Substitutions in a helical minibinder against bacterial NusG

The starting design is a 65-residue minibinder with two helices. The first lies across a sheet and a neighboring helix of the transcription factor NusG, while the second reaches nearby loops. All structures here are modeled, so every effect on binding is a prediction rather than a measurement.

Target sequence: MAQVQPTVRKRWYAVHVMTGQEEKVKQLIERRAKVLGLEDKFGRIVIPRERDTQSRRSGGERHVFPGYILVEMVLDEETWHLVRRTPGVTGFVGAQEGRTDRSGVPVIQPLRDQEVEAILRMMGEEAVRPRAIWHKGETVRIKSGPFADTVGRIEEVNTQRQTLVVMVNLLGRETPVEVDFAQVERV

Starting binder sequence: SMSSEEEEEIRRQFLRAMLRIFYARIRAYRRYQEGGMSKEELRRRLREIHREADRVREAYRRARQ

Backbone model:
């Protein structure tokens, strides 16, 4: 049985930046993360834009959230300082006043999964579904593939690969089936 | 001139207001995506929110003078 390694989960945060500097700030954060060896703590950095689906050709994409970027990241002392000190960043939105964790990092509410999905869908990109947090022993239903509609129990979670081993009952015999996180739902 | 504590407090107040603006936009998009408003209603609401955001940003700029 493969050992499940705990991983620190990235969450989505809204960061306010000077209006008009969204792309520059995004590129600076990406570069600084690489230089400082923090790339593994960052995911996507998204500038919320609406693609013009009408026949207009007057100016390209419109920012649906002017002055904000969305950052998928692990929030800790190093990453908070990296983002906060990036030229053009005003700060994280959602910081709870006067509250910090043990490292002095402000307590910041990440975006909820449904909020991120709504924004990404508006942008016309495929939705980046927030990852469900799965634990061994949970009961799930397989939504697609050769075992669609089968109910089973999670035996193993691989967060690096985003896969599960689900024990399903086939004719009285428990059978391990490897599926992606996206292929299951809670029952 | 303003002390660094005063600048930080003004920044926190600004970010709190911008959080409310951010969520107002999210609520409008979610209602539109769920079929609770037309695209024209969404555009009108986003313009209102944009004007409020501009007023908040202007107030922040002035407070930092």
């Amino acid at each position: 049985m493969a050992q499940v390694q705990p991983t620190v989960r990235k969450r989505w945060y809204a960061v306010h930046v000077m209006t008009g500097q969204e792309e520059k700030v995004k590129q600076l954060i990406e570069r600084r993360a690489k230089v400082l060896g923090l790339e593994d703590k960052f995911g996507r950095i998204v500038i919320p834009r609406e693609r013009d689906t009408q026949s207009r050709r007057s100016g390209g994409e419109r920012h649906v959230f002017p002055g904000y970027i969305l950052v998928e990241m692990v929030l800790d002392e190093e990453t908070w300082h990296l983002v906060r000190r990036t030229p053009g960043v005003t700060g994280f939105v959602g910081a709870q006043e006067g509250r910090t964790d043990r490292s002095g990092v402000p307590v910041i509410q990440p975006l909820r999964d449904q909020e991120v999905e709504a924004i990404l869908r508006m942008m016309g990109e495929e939705a980046v579904r927030p990852r469900a947090i799965w634990h061994k022993g949970e009961t799930v239903r397989i939504k697609s593939g050769p075992f669609a509609d089968t109910v089973g129990r999670i035996e193993e979670v691989n967060t690096q690969r985003q896969t599960l081993v689900v024990m399903v009952n086939l004719l009285g015999r428990e059978t391990p089936v490897e599926v992606d996180f996206a292929q299951v739902e809670r029952v | 001139s303003m002390s660094s504590e005063e600048e930080e407090e003004i920044r926190r107040q600004f970010l709190r207001a911008m959080l409310r603006i951010f969520y107002a936009r999210i609520r409008a998009y979610r209602r539109y995506q769920e079929g609770g408003m037309s695209k024209e209603e969404l555009r009108r609401r986003l313009r209102e929110i944009h004007r409020e955001a501009d007023r908040v940003r202007e107030a922040y700029r002035r407070a930092r003078q």

Along the binder's first helix, Phe14, Leu15, Met18 and Leu19 cover the sheet and an adjoining loop, while Phe22, Ile26 and Tyr29 continue this largely nonpolar stripe. Binder Glu8 and Arg16 form salt bridges with target Arg84 and Glu97, respectively. Each round alters the baseline, meaning the best design so far, and substitutions always refer to the binder.

Round 1 tests F22L. Binder Phe22 sits among target Ala14, Phe65, Tyr68, Leu70, Leu111 and Ile119. Predicted binding is far weaker, and the substitution is dropped. The variant cannot be placed on the target with confidence, so its contacts are unknown. Leucine is hydrophobic too, but probably lacks the volume and flat ring needed to fill this partly aromatic pocket.

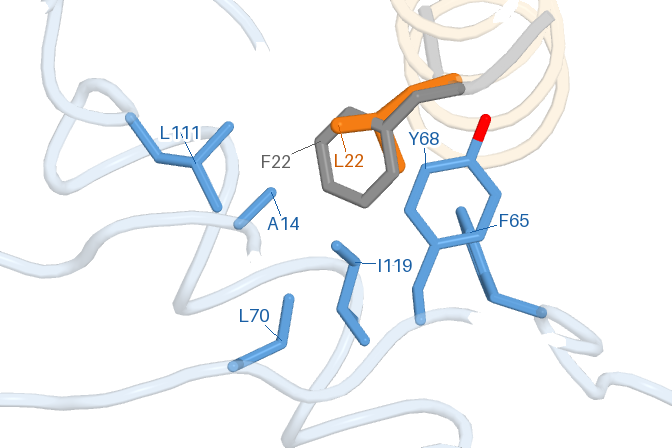
F22L is shown with target Ala14, Phe65, Tyr68, Leu70, Leu111 and Ile119, with the old side chain gray, the new one orange and target residues blue. The close-ups each come from a single predicted structure, whose polar contacts are dashed; the text follows the consensus of the predictions, so the two can differ.

Round 2 introduces Y29L, replacing a tyrosine that rests against target Val64 and Met122. The calculation favors the change, which enters the baseline. Leu29 keeps Met122 and reaches Ala118 and Ile119, suggesting that a compact aliphatic side chain fits the target helix better than a phenol ring. On the second helix, binder Leu46 takes up the Val64 contact and Lys39 gains a salt bridge to target Glu50.

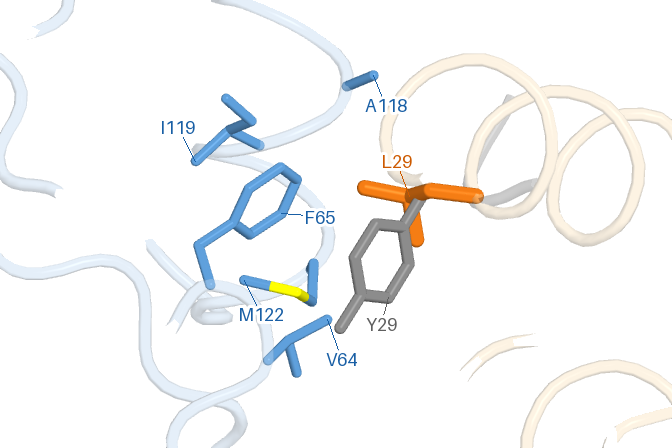
Y29L is shown with target Val64, Phe65, Ala118, Ile119 and Met122.

Round 3 applies F22L to the Leu29 baseline, where Phe22 occupies the same pocket. The substitution is again expected to hurt greatly and is discarded. No reliable binding mode emerges, so the gain at position 29 apparently cannot make up for losing the ring.

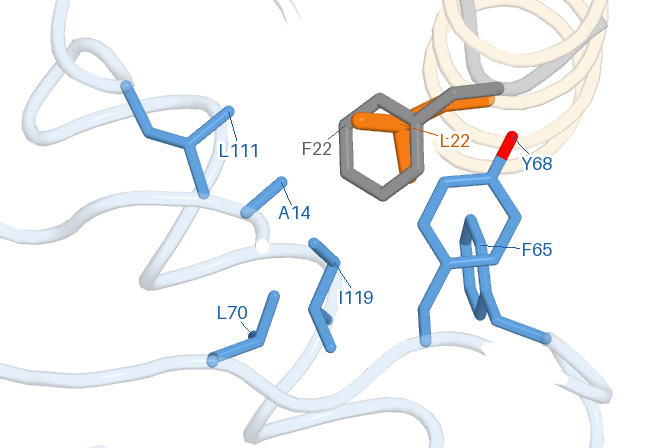
F22L is shown with target Ala14, Phe65, Tyr68, Leu70, Leu111 and Ile119.

Round 4 combines R11H and Q33N on the first helix. Binder Arg11 lies against the like-charged target Arg84 and hydrogen-bonds to the Thr90 backbone, while Gln33 touches Ala118 and bonds to its backbone. The pair is strongly disfavored by the calculation and is not kept. His11 preserves the Thr90 bond but leaves Arg84, and Asn33 trades Ala118 for contact with Arg121. Binder Leu15, Phe22 and Arg30 also lose contacts. The shorter side chains may anchor the helix less well, although their separate effects are unknown.

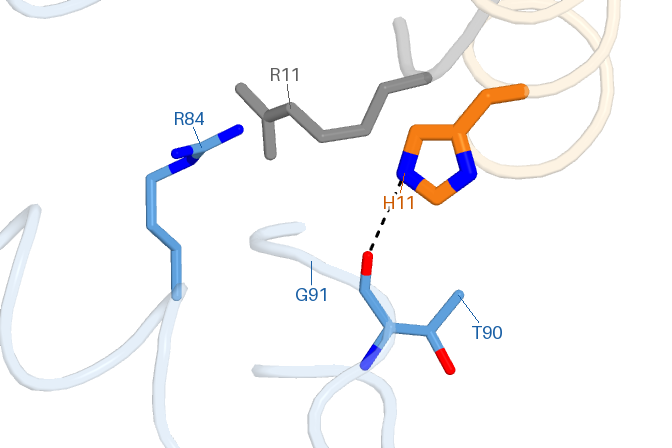
R11H is shown with target Arg84, Thr90 and Gly91.

Round 5 pairs L19Y with Y23R. Binder Leu19 covers target Val93 and Gly94, and Tyr23 touches and hydrogen-bonds to Glu115. Predicted binding is stronger, and both substitutions are carried forward. Tyr19 covers the same residues, while Arg23 forms a salt bridge with Glu115 despite the nearby positive charge of target Arg112. The charge pair and the broader ring could each outweigh the lost contacts of binder Arg11 with Arg84 and Phe22 with Ile119, but neither substitution is tested alone.

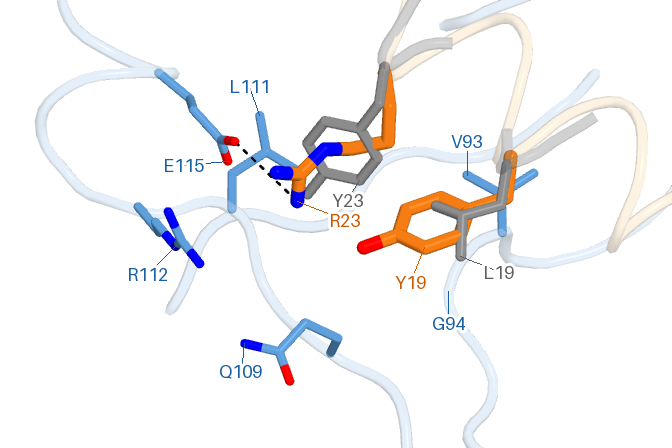
L19Y and Y23R are shown with target Val93, Gly94, Gln109, Leu111, Arg112 and Glu115.

Round 6 makes R30K, where binder Arg30 leans on target Ala118. Predicted binding is essentially unchanged, so arginine stays. Lys30 only grazes Gln114 and Ala118, and binder Arg43 gains a salt bridge to target Glu50. Either long, basic side chain seems adequate at this edge.

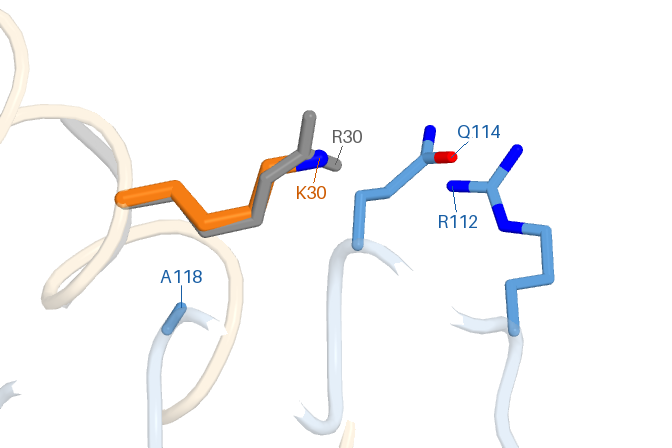
R30K is shown with target Arg112, Gln114 and Ala118.

Round 7 tests R43Q on the second helix, where Arg43 has no persistent target partner in the baseline. The calculation is indifferent, and the baseline stands. Gln43 finds no lasting partner either, suggesting that this charge contributes little.

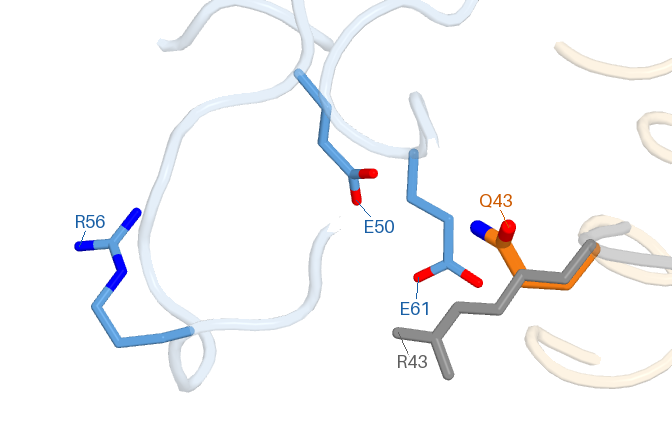
R43Q is shown with target Glu50, Arg56 and Glu61.

Round 8 introduces H50Q at a histidine that just brushes target Pro66. The change is expected neither to help nor to hurt and is set aside. Gln50 makes the same faint contact, which probably explains the tie. Binder Arg43 pairs with target Glu61 in this model, without evident benefit.

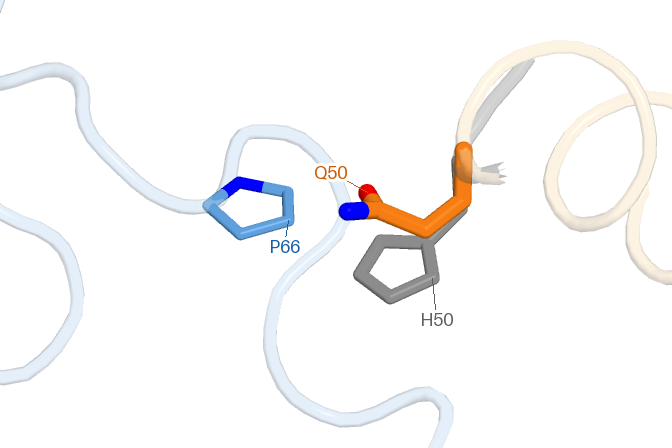
H50Q is shown with target Pro66.

Round 9 makes G35D in the loop between the binder's helices, where Gly35 stays clear of the target. Predicted binding holds level, and glycine is retained. Asp35 also lies outside the interface, as fits a neutral result. The bridge from binder Arg43 to target Glu50 reappears, again with no clear gain.

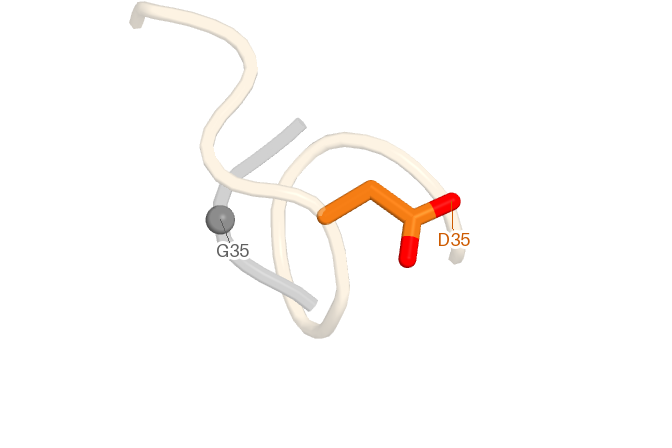
G35D is shown with the old binder laid onto the new pose and no target residue near enough to draw.

Round 10 tests R25G. Binder Arg25 hydrogen-bonds to the backbone of target Val64 and lies against Phe65 and Pro66. The substitution is expected to help and joins the baseline. Gly25 hardly reaches Phe65, but binder His50 now bonds to the Val64 backbone, Arg57 gains a bond to target His16, and Phe22 regains Ile119. Although glycine usually destabilizes helices, removing the long side chain may let both helices settle more closely against the target.

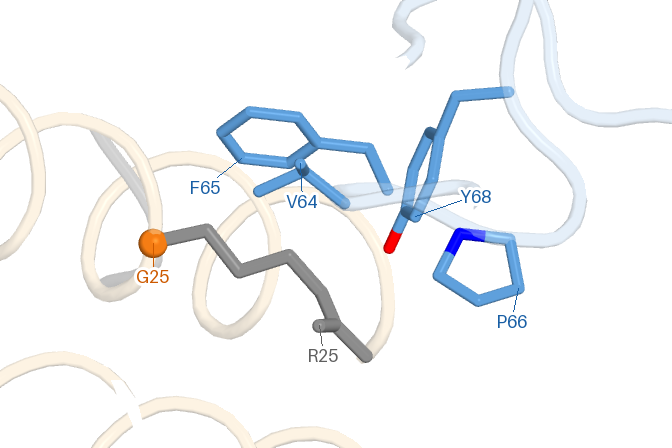
R25G is shown with target Val64, Phe65, Pro66 and Tyr68.

Round 11 introduces L46F, enlarging a second-helix residue that touches target Val64. The calculation shows no real preference, so leucine remains. Phe46 adds contact with Phe65 while binder Leu29 loses it, and the two effects may cancel.

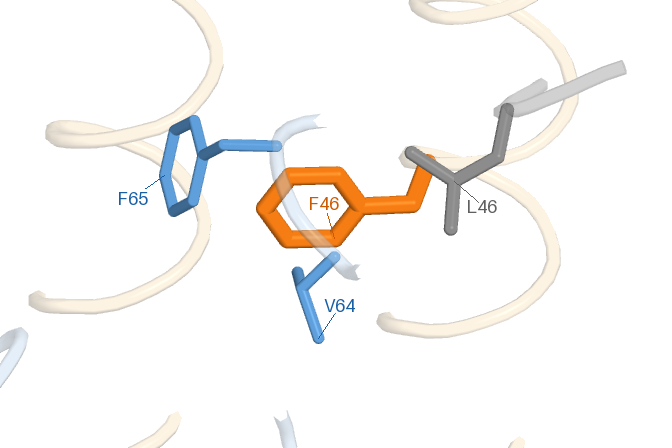
L46F is shown with target Val64 and Phe65.

Round 12 combines L15M and R57S. Binder Leu15 rests on target Thr90 and Gly91, while Arg57 hydrogen-bonds to His16, Thr19 and the Pro66 backbone. Predicted binding is weaker, and neither substitution is kept. Met15 extends to His16 and Val93, but Ser57 loses hold of the target. Binder Glu8 also loses its salt bridge, and Phe22 and Arg30 shed contacts. The missing arginine bonds are a plausible cause, though methionine may share responsibility.

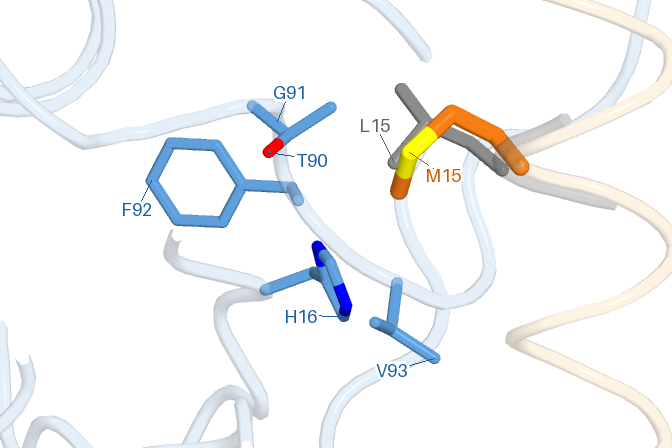
L15M is shown with target His16, Thr90, Gly91, Phe92 and Val93.

Round 13 makes I21L, where binder Ile21 only skims target Tyr68. Predicted binding is about the same, and the baseline is retained. Leu21 is equally peripheral, so an exchange of similar size seems tolerated, even though binder Phe22, Leu29 and Arg30 lose some contact.

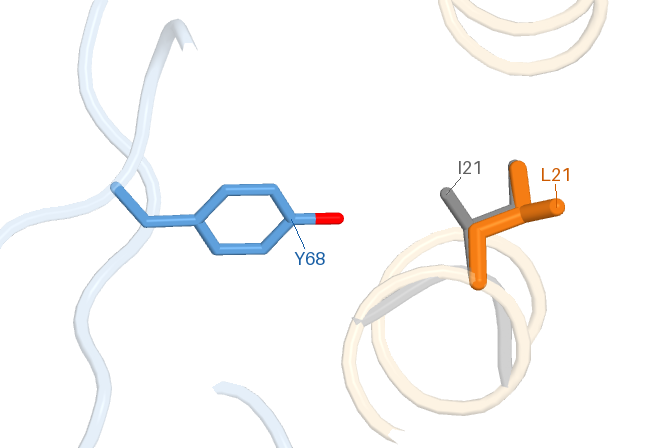
I21L is shown with target Tyr68.

Round 14 pairs F14W with I21Y. Binder Phe14 lies against target His16 and Thr90, and Ile21 sits at the fringe of Tyr68. The calculation heavily disfavors the combination, which is dropped. Both new rings keep the old partners without adding any, while binder Leu15 loses Thr90, Phe22 loses Ile119 and Arg57 loses its bond to Thr19. Extra bulk may disturb the seating of the helices, but the contacts do not reveal which ring matters.

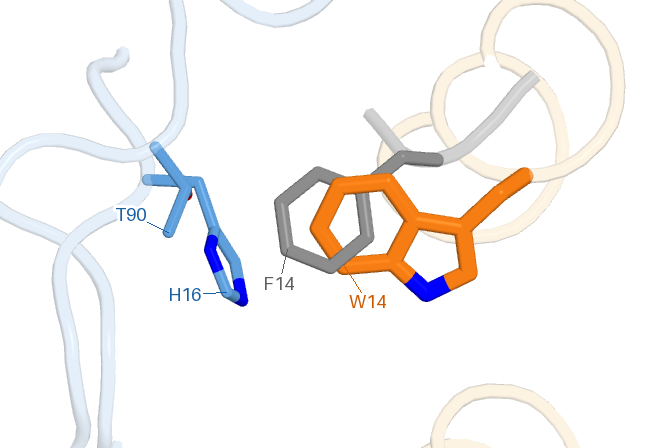
F14W is shown with target His16 and Thr90.

Round 15 tests I26V, shortening a residue that touches target Phe65, Glu115 and Ile119. The calculation treats it as neutral, and isoleucine stays. Val26 keeps Phe65 and Glu115 but no longer reaches Ile119, perhaps at little cost because binder Phe22 and Leu29 also cover that residue.

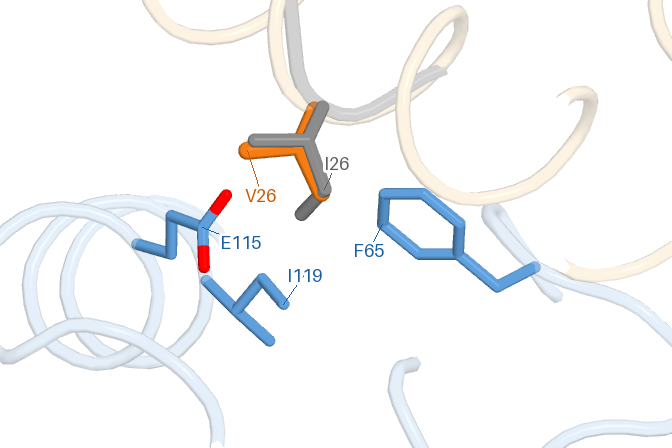
I26V is shown with target Phe65, Glu115 and Ile119.

The best design is the round 10 baseline, carrying L19Y, Y23R, R25G and Y29L. Its interface is modeled with confidence, and its predicted binding is far stronger than that of the starting design.

Final binder sequence: SMSSEEEEEIRRQFLRAMYRIFRAGIRALRRYQEGGMSKEELRRRLREIHREADRVREAYRRARQ

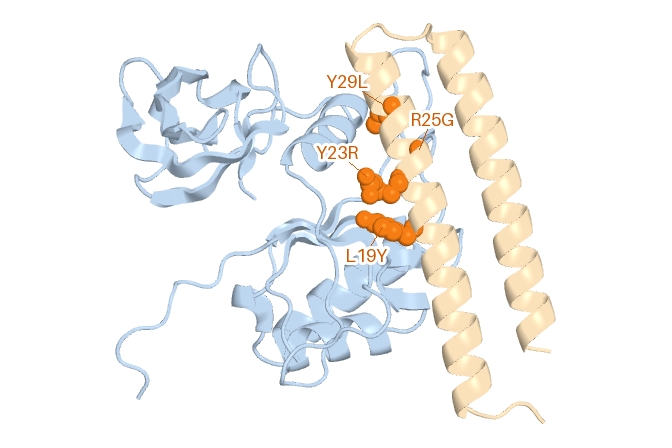
The final complex is shown with the target pale blue, the binder pale orange and the side chains that differ from the start as orange spheres.

Against NusG, the predictions favor a hydrophobic helical face centered on binder Phe22, which fills the pocket lined by target Phe65, Tyr68, Leu70 and Ile119. Beside it, they favor isoleucine or valine at 26, leucine over tyrosine at 29, and glycine over arginine at 25. Binder Phe14, Leu15 and Met18 cover the sheet, and Tyr19 is favored together with Arg23, which faces target Glu115. Long polar side chains at 11, 33 and 57 bond to the target backbone and appear worth keeping, although each is replaced only as part of a pair. Positions 30, 35, 43 and 46 tolerate the alternatives tried, as does 50 before it gains its backbone bond. The changes to avoid, according to the calculations, are leucine at 22, shortening 11 and 33 together, serine at 57 with methionine at 15, and larger rings at both 14 and 21.